Mutational analysis of an antibody Fv against a PDZ domain-containing protein

The target was a PDZ domain-containing protein from Flavobacteriales: MNNELPQFKVTLGIMPNYADTKDGMLIDGVSENRPAALAGIRAGDVLTRIGSCEVTEIYSYMNCLSKVNPGDELPITVLRDGEELTVNVKF

The starting Fv, with VH and VL each numbered sequentially, was: VH: QVQLVESGGGVVQPGRSLRLSCAASGFTFSDYAMHWVRQTTGKGLEWVAIISNDGGDKYYADSVKGRLTISRDNSKNTLYLQMNSLRVEDTALYYCARALEKSPTFGQAFDIWGQGTMVTVSS VL: DIQMTQSPSTLSASVGDRVTITCRASQSIEKYLAWYQQKPGKAPNLLIYKASTLQSGVPSRFSGSGSGTEFTLTISSLQPDDFATYYCQQDLFKSTFGQGTRVEIK

Modelled complex:
């Protein structure tokens, strides 16, 4: 029986929201000088994609983030004020 | 011999400051996210803050945001909690705790706890 | 925040009894649930994580079950060392703890 916790090699530097709307994961906050803030991601954005990995809520976010390695540079898509924005994020 | 030892607690008046320390030994401190958790007399446990393994990500409970600051010095194997503008409701036994797995953040229980340091805020 | 509610608040039992403690989350936390034991004057001790995985060194009489919003800690045959307060914790993000269950000698 293997009930292992997810392992993360990187951080995006965001505070996730728990609401499961299936429409993406709301970002409650960002840490200064971490990948999200440096790429221009802000509190209030709704995270929908990390690279090719779809984010619909906190659990899929954790799954997507677990696949990222240090030094990866990936497009990240957010919704801001109802519009999609894709920014390049260096981990 | 994995160990966490808190210090720096005491009795202070409201509005004053304290700095708590947590000395870690017996494991590679810089591999783990670290937490502060507090417990009031006759009440339960309240998570206070997390700091990522490299110190770059910090998150706080709403009840302490803006007043308490978590930090770490990996060269000294020490976790800190700077406590400013203390209130009577901050009175608690403060524990440092280690996240169960080597990870920057998320999805973890606390497998190692210190014995706690008491902070009493009263006029 | 996710509220964690334990029941009962206090439980009286005898050595050898089967003890069950319930923890409910205000929204689904999947299996991100831990159980702790705490004795007076000591720090909490991790018993179970990810709802059902027993921490190393914890006796096999302890077990956990549940997922989503409802979780159970079971002690199959209570021993003298098991009289303590038990806490559940959601450990997903911005952890919250249940209010605790005190298991006392009947």
């Amino acid at each position: 029986m293997n009930n292992e916790l997810p392992q993360f090699k990187v951080t995006l530097g965001i505070m996730p929201n728990y609401a499961d709307t299936k429409d993406g994961m709301l970002i409650d906050g960002v840490s200064e000088n971490r990948p999200a803030a440096l790429a221009g991601i802000r509190a209030g954005d709704v995270l929908t994609r990390i690279g090719s990995c779809e984010v619909t809520e906190i659990y899929s976010y954790m799954n997507c983030l677990s696949k990222v390695n240090p030094g990866d540079e990936l497009p990240i898509t957010v919704l801001r004020d109802g519009e999609e924005l894709t920014v390049n994020v260096k981990f | 011999q994995v160990q966490l030892v808190e210090s720096g607690g005491g009795v202070v008046q409201p509005g004053r400051s304290l700095r708590l320390s947590c000395a870690a030994s017996g494991f590679t401190f810089s591999d783990y996210a670290m937490h502060w958790v507090r417990q009031t007399t006759g009440k339960g446990l309240e998570w206070v803050a997390i700091i990522s393994n490299d110190g770059g990500d910090k998150y706080y409970a709403d009840s302490v945001k803006g007043r308490l600051t978590i930090s770490r010095d990996n060269s000294k194997n020490t976790l800190y909690l700077q406590m400013n503008s203390l209130r009577v409701e901050d009175t608690a036994l403060y524990y440092c705790a280690r996240a169960l797995e080597k990870s920057p953040t998320f999805g973890q229980a606390f497998d190692i706890w210190g014995q706690g340091t008491m902070v009493t805020v009263s006029s | 925040d996710i509220q964690m509610t334990q029941s009962p608040s206090t439980l009286s039992a005898s050595v050898g009894d089967r003890v069950t403690i319930t923890c409910r989350a205000s929204q689904s936390i999947e299996k991100y649930l831990a159980w702790y034991q705490q004795k007076p004057g000591k720090a909490p001790n991790l018993l179970i994580y990810k709802a059902s995985t027993l921490q190393s060194g914890v006796p096999s009489r302890f077990s956990g079950s549940g997922s989503g919003t409802e979780f159970t800690l079971t002690i199959s045959s209570l021993q003298p060392d098991d009289f303590a307060t038990y806490y559940c914790q959601q450990d997903l993000f911005k952890s919250t703890f249940g209010q605790g269950t005190r298991v006392e000698i009947k």

All structures and outcomes came from computational prediction rather than measurement.

The first candidate, VH Tyr59Arg + Pro104Gly, greatly worsened predicted binding. VH Tyr59 had packed against target Ile14 and Met15 and hydrogen-bonded to the Ile14 backbone, while the proline lay against target Phe8 and Thr11. No reliable complex emerged, possibly because both ring contacts were removed and the loop loosened.

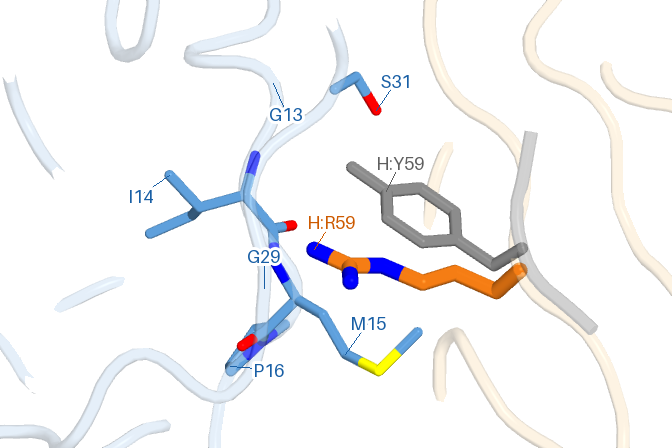
VH Tyr59Arg is overlaid on the earlier pose near target Ile14 and Met15, with the old side chain gray, the new one orange and target residues blue. In every panel, a dashed line is a polar contact in that particular model; the text goes by what most predictions agree on, which may be fewer bonds.

When VH Pro104Glu was introduced, predicted binding was essentially unchanged, and the starting design was retained. Glutamate only grazed target Gln7 and Phe8, and VH Glu101 lost its hydrogen bond to target Gln7. New contacts elsewhere, with target Met15, Ser31 and Ile58, may have compensated.

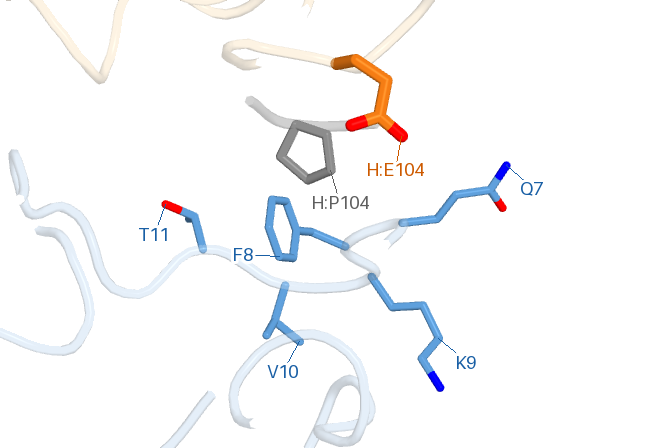
VH Pro104Glu is shown with target Gln7, Phe8 and Thr11.

Following VL Glu30Asp, modelled binding was reduced. The shorter acid still rested against target Tyr59 and added a backbone hydrogen bond to it, so the contacts did not explain the decline.

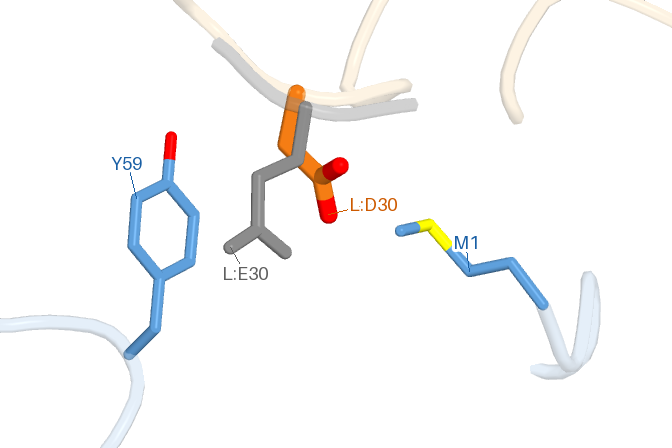
VL Glu30Asp is shown with target Tyr59.

VL Tyr32Phe + Leu92Thr severely hurt predicted binding. Both original residues had contacted target Tyr59 and Met62, and the leucine also reached target Tyr18. The candidate could not be placed confidently. Loss of the hydroxyl, reduced hydrophobic coverage by threonine, or both may have been responsible.

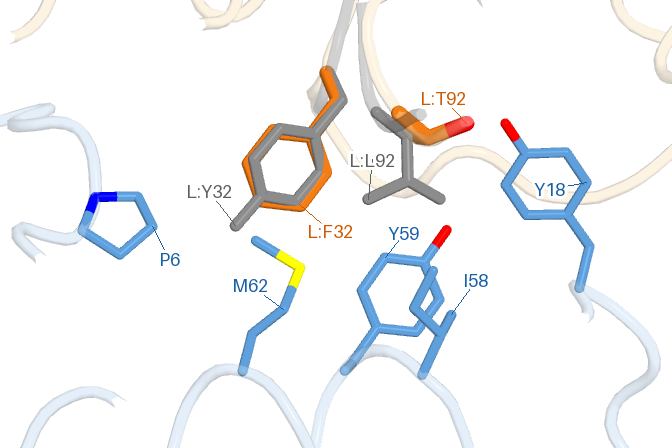
VL Tyr32Phe + Leu92Thr is overlaid on the earlier pose near target Tyr18, Tyr59 and Met62.

VH Glu101Val + VH Phe106Leu + VL Leu92Trp was predicted to bind far worse than the working design, and its placement was uncertain. Valine could not reproduce the glutamate's hydrogen bond to target Gln7, and tryptophan may have crowded target Tyr18, Tyr59 and Met62. The phenylalanine had made only glancing contacts.

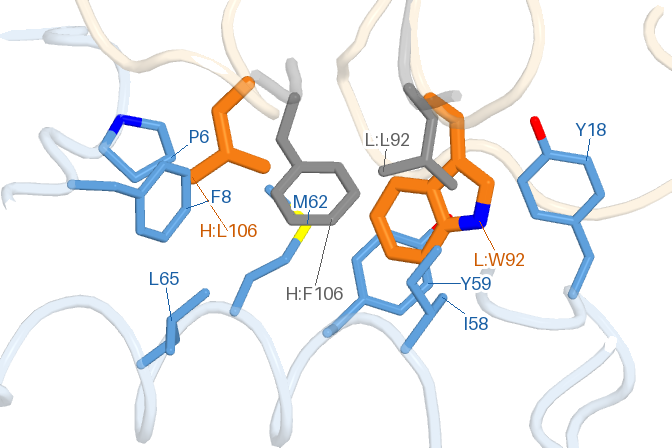
VL Leu92Trp + VH Phe106Leu is overlaid on the earlier pose near target Phe8, Tyr18 and Met62.

VH Glu101Asn + Gly107Ile improved predicted binding and became the working design. VH position 101 traded its hydrogen bond to target Gln7 for packing against target Leu5, a nonpolar neighbour that may suit a neutral amide better than a charge. Isoleucine, like glycine, only brushed target Met62. Elsewhere, VH Ser52 and Tyr59 gained hydrogen bonds to target Arg34 and Ser31, respectively, and VL Tyr49 reached target Leu5. Neither mutation was tested alone.

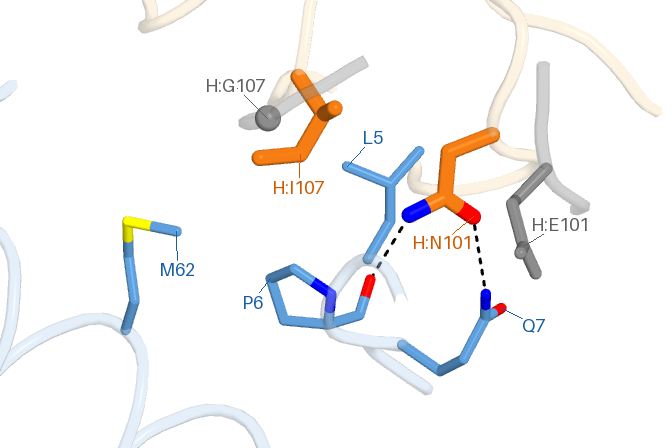
VH Glu101Asn + Gly107Ile is shown with target Leu5, Gln7 and Met62.

When VH Phe106Met + VH Ile107Leu + VL Glu30Tyr was introduced, computed binding weakened. Both new VH residues packed against target Phe8 and Met62, and the tyrosine kept contact with target Tyr59. However, VL Lys50, Ser52 and Thr53 lost their hydrogen bonds to target Asn3, which may have outweighed the added packing.

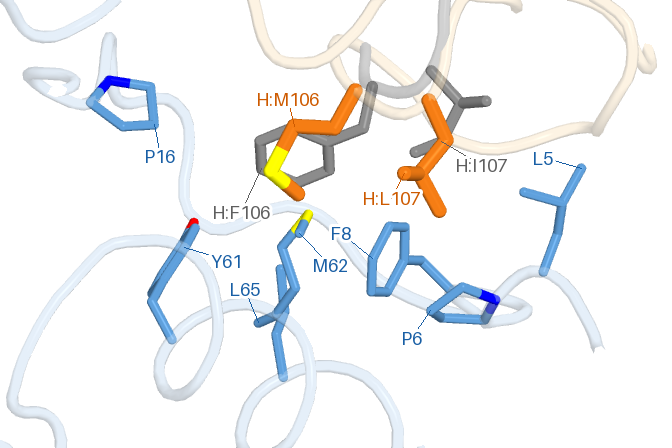
VH Phe106Met + Ile107Leu is shown with target Pro6, Phe8 and Met62.

Following VH Tyr59Ala, predicted binding fell. Alanine still touched target Met15 but gave up the packing against Ile14 and the hydrogen bonds to Ile14 and Ser31. Neighbouring contacts with target Arg34 also diminished. A methyl group was probably too small to cover this target strand.

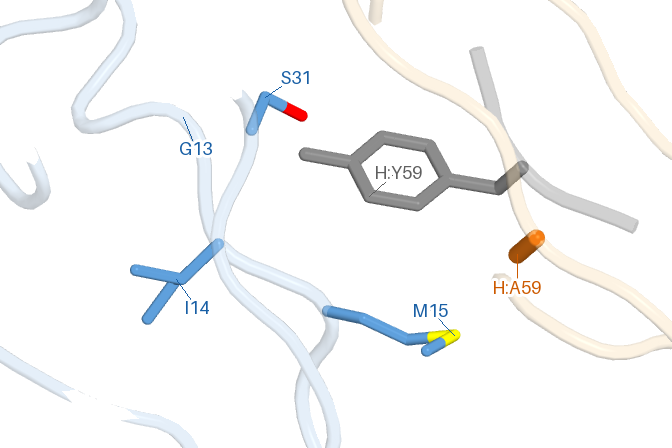
VH Tyr59Ala is shown with target Ile14, Met15 and Ser31.

VH Ser103Glu + VL Thr53His hurt modelled binding. Glutamate remained marginal near target Phe8, while histidine lay against target Glu4 instead of hydrogen-bonding to Asn3. VL Lys50 also switched to target Glu4, and VL Ser52 lost its bond to target Asn3, suggesting an unfavourable exchange of contacts.

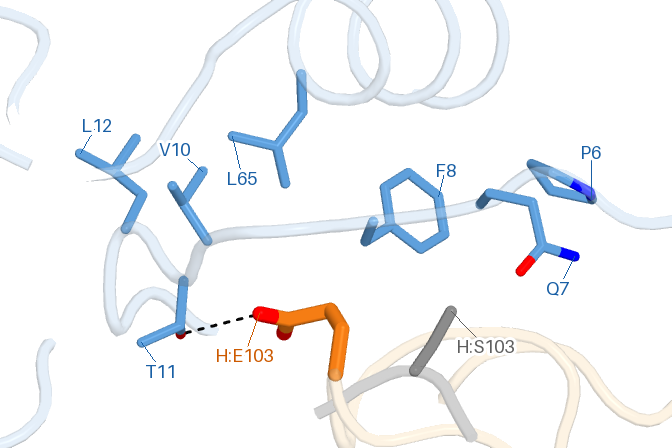
VH Ser103Glu is shown with target Gln7 and Phe8.

VH Tyr59Phe was predicted to bind better than the working design and was carried forward. The ring stayed against target Ile14 and Met15, although the hydrogen bonds to Ile14 and Ser31 disappeared. Together with the alanine result, this suggested that the ring mattered most. A partly buried hydroxyl can cost more to strip of water than its hydrogen bonds return.

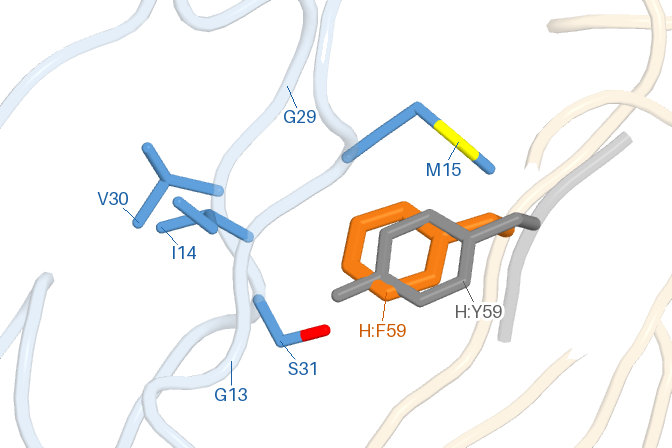
VH Tyr59Phe is shown with target Ile14, Met15 and Ser31.

VH Phe59Tyr + VH Thr105Gly + VL Glu30Arg worsened predicted binding. Tyrosine recovered its hydrogen bonds, glycine lost a faint contact with target Phe8, and arginine remained against target Tyr59. Undoing the preceding gain probably contributed, although the other mutations may also have mattered.

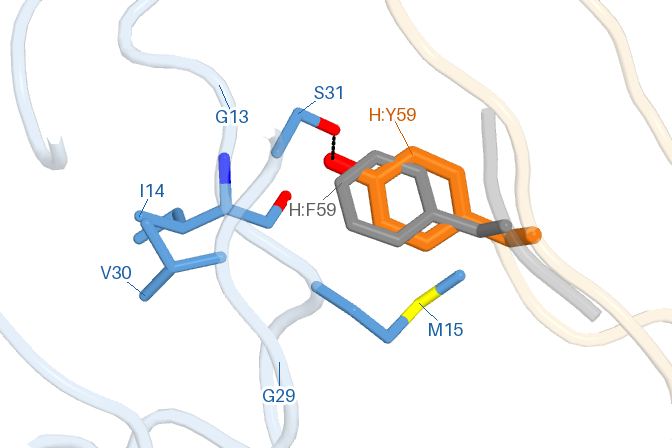
VH Phe59Tyr is shown with target Ile14, Met15 and Ser31.

With VH Gly56Lys + Ser103Val + Pro104Ala introduced, computed binding weakened. Lysine settled against target Arg34, and the salt bridge from VH Asp54 to that arginine disappeared, perhaps disturbed by the added positive charge. Valine only skimmed target Phe8 and Lys9, while alanine kept contact with target Phe8 but lost Val10.

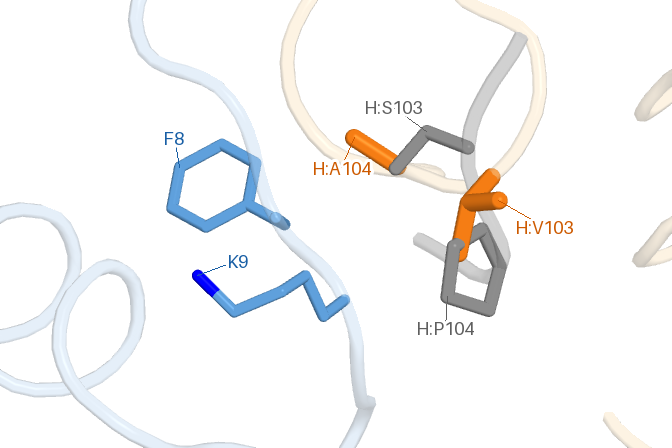
VH Ser103Val + Pro104Ala is shown near target Phe8 and Lys9, with the old binder overlaid on the new pose.

Following VH Asp54Leu + VH Asp57Asn + VL Glu30Asp, predicted binding dropped sharply, and no dependable complex was obtained. Both VH aspartates had formed salt bridges with target Arg34, which neutral replacements could not maintain. This was a plausible cause, but the VL mutation had already been unfavourable alone.

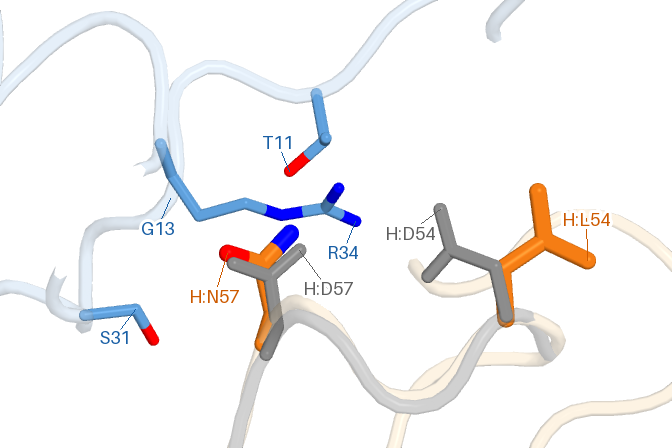
VH Asp54Leu + Asp57Asn is overlaid on the earlier pose near target Thr11, Ser31 and Arg34.

VL Tyr32Asn + Gln90Asn greatly hurt modelled binding. The tyrosine had covered target Pro6, Tyr59 and Met62, whereas the small, polar asparagine scarcely reached target Tyr59. VL position 90 stayed marginal near target Tyr18, making the missing ring the likelier explanation, though its effect was not isolated.

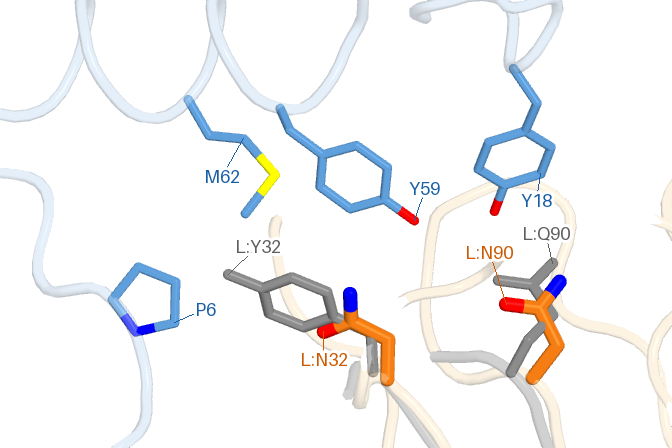
VL Tyr32Asn + Gln90Asn is shown with target Pro6, Tyr18, Tyr59 and Met62.

VH Ile107Gly + VH Gln108Gly + VL Asp91Gly was predicted to bind better than the working design and replaced it. None of the outgoing residues had touched the target consistently, and the restored VH Gly107 only grazed target Leu5. Elsewhere, VH Asp57, Phe59 and Asn101 gained packing against target Thr11, Gly29 and Leu5, respectively, although the aspartate lost a hydrogen bond to target Ser31. Removing side chains may have let the loops settle closer.

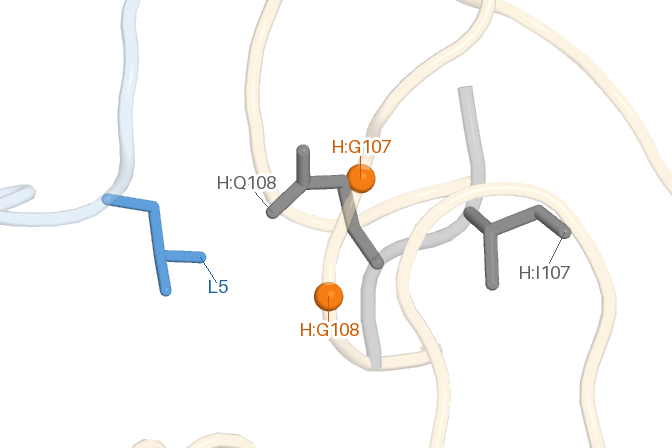
VH Ile107Gly + Gln108Gly is shown near target Leu5, with the old binder overlaid on the new pose.

VH Asp54Asn + Leu100Tyr made predicted binding far worse. Asparagine lost the salt bridge to target Arg34 and found no stable substitute, while tyrosine, like leucine, lay against target Leu5. Some packing against target Pro6, Gly29 and Ile58 also vanished. The lost charge, the added bulk, or both could have been responsible.

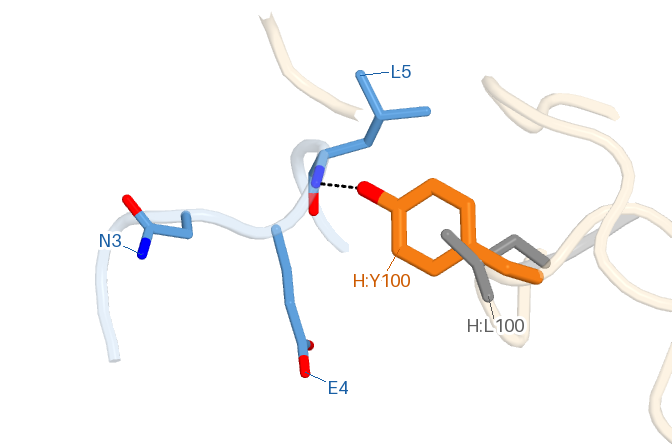
VH Leu100Tyr is shown with target Asn3, Glu4 and Leu5.

The best design overall carried VH Tyr59Phe + VH Glu101Asn + VH Gln108Gly + VL Asp91Gly. It had a confidently modelled interface and was predicted to bind far better than the starting Fv. Its sequence was: VH: QVQLVESGGGVVQPGRSLRLSCAASGFTFSDYAMHWVRQTTGKGLEWVAIISNDGGDKFYADSVKGRLTISRDNSKNTLYLQMNSLRVEDTALYYCARALNKSPTFGGAFDIWGQGTMVTVSS VL: DIQMTQSPSTLSASVGDRVTITCRASQSIEKYLAWYQQKPGKAPNLLIYKASTLQSGVPSRFSGSGSGTEFTLTISSLQPDDFATYYCQQGLFKSTFGQGTRVEIK

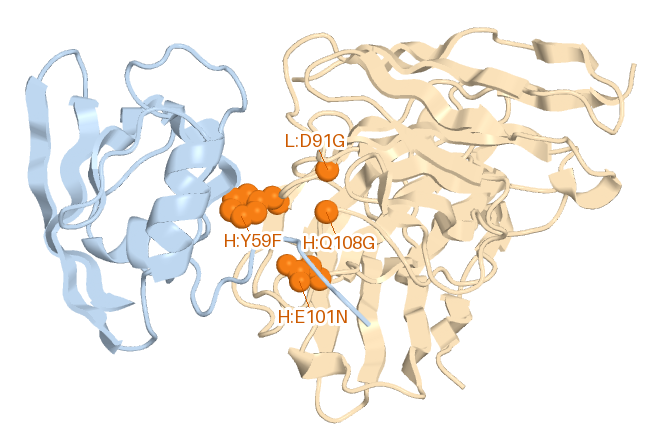
The final complex is shown with the target pale blue, the binder pale orange and side chains differing from the start as orange spheres.

Overall, the predictions favoured aromatic and aliphatic coverage of the target's nonpolar surface. Phenylalanine was the best residue tried at VH position 59, against target Ile14 and Met15. VL Tyr32 and Leu92 covered target Tyr59 and Met62, while VH Phe106 and the unmutated VL Phe93 spanned target Phe8 and Met62. VH Leu100 and the neutral Asn101 lay against target Leu5. The favoured polar contacts were salt bridges from VH Asp54 and Asp57 to target Arg34, and backbone hydrogen bonds from VL Phe93 and Lys94 to target Tyr18. Glycines at VH positions 107 and 108 and VL position 91 were favoured as a group, and VH position 104 tolerated glutamate.

The predictions argued against removing the ring at VH position 59 or shortening VL Glu30. With less certainty, because the mutations came in combination, they also disfavoured neutralizing the VH aspartates, placing a positive charge between them, replacing VL Tyr32 or Leu92, and adding bulk at VH position 100.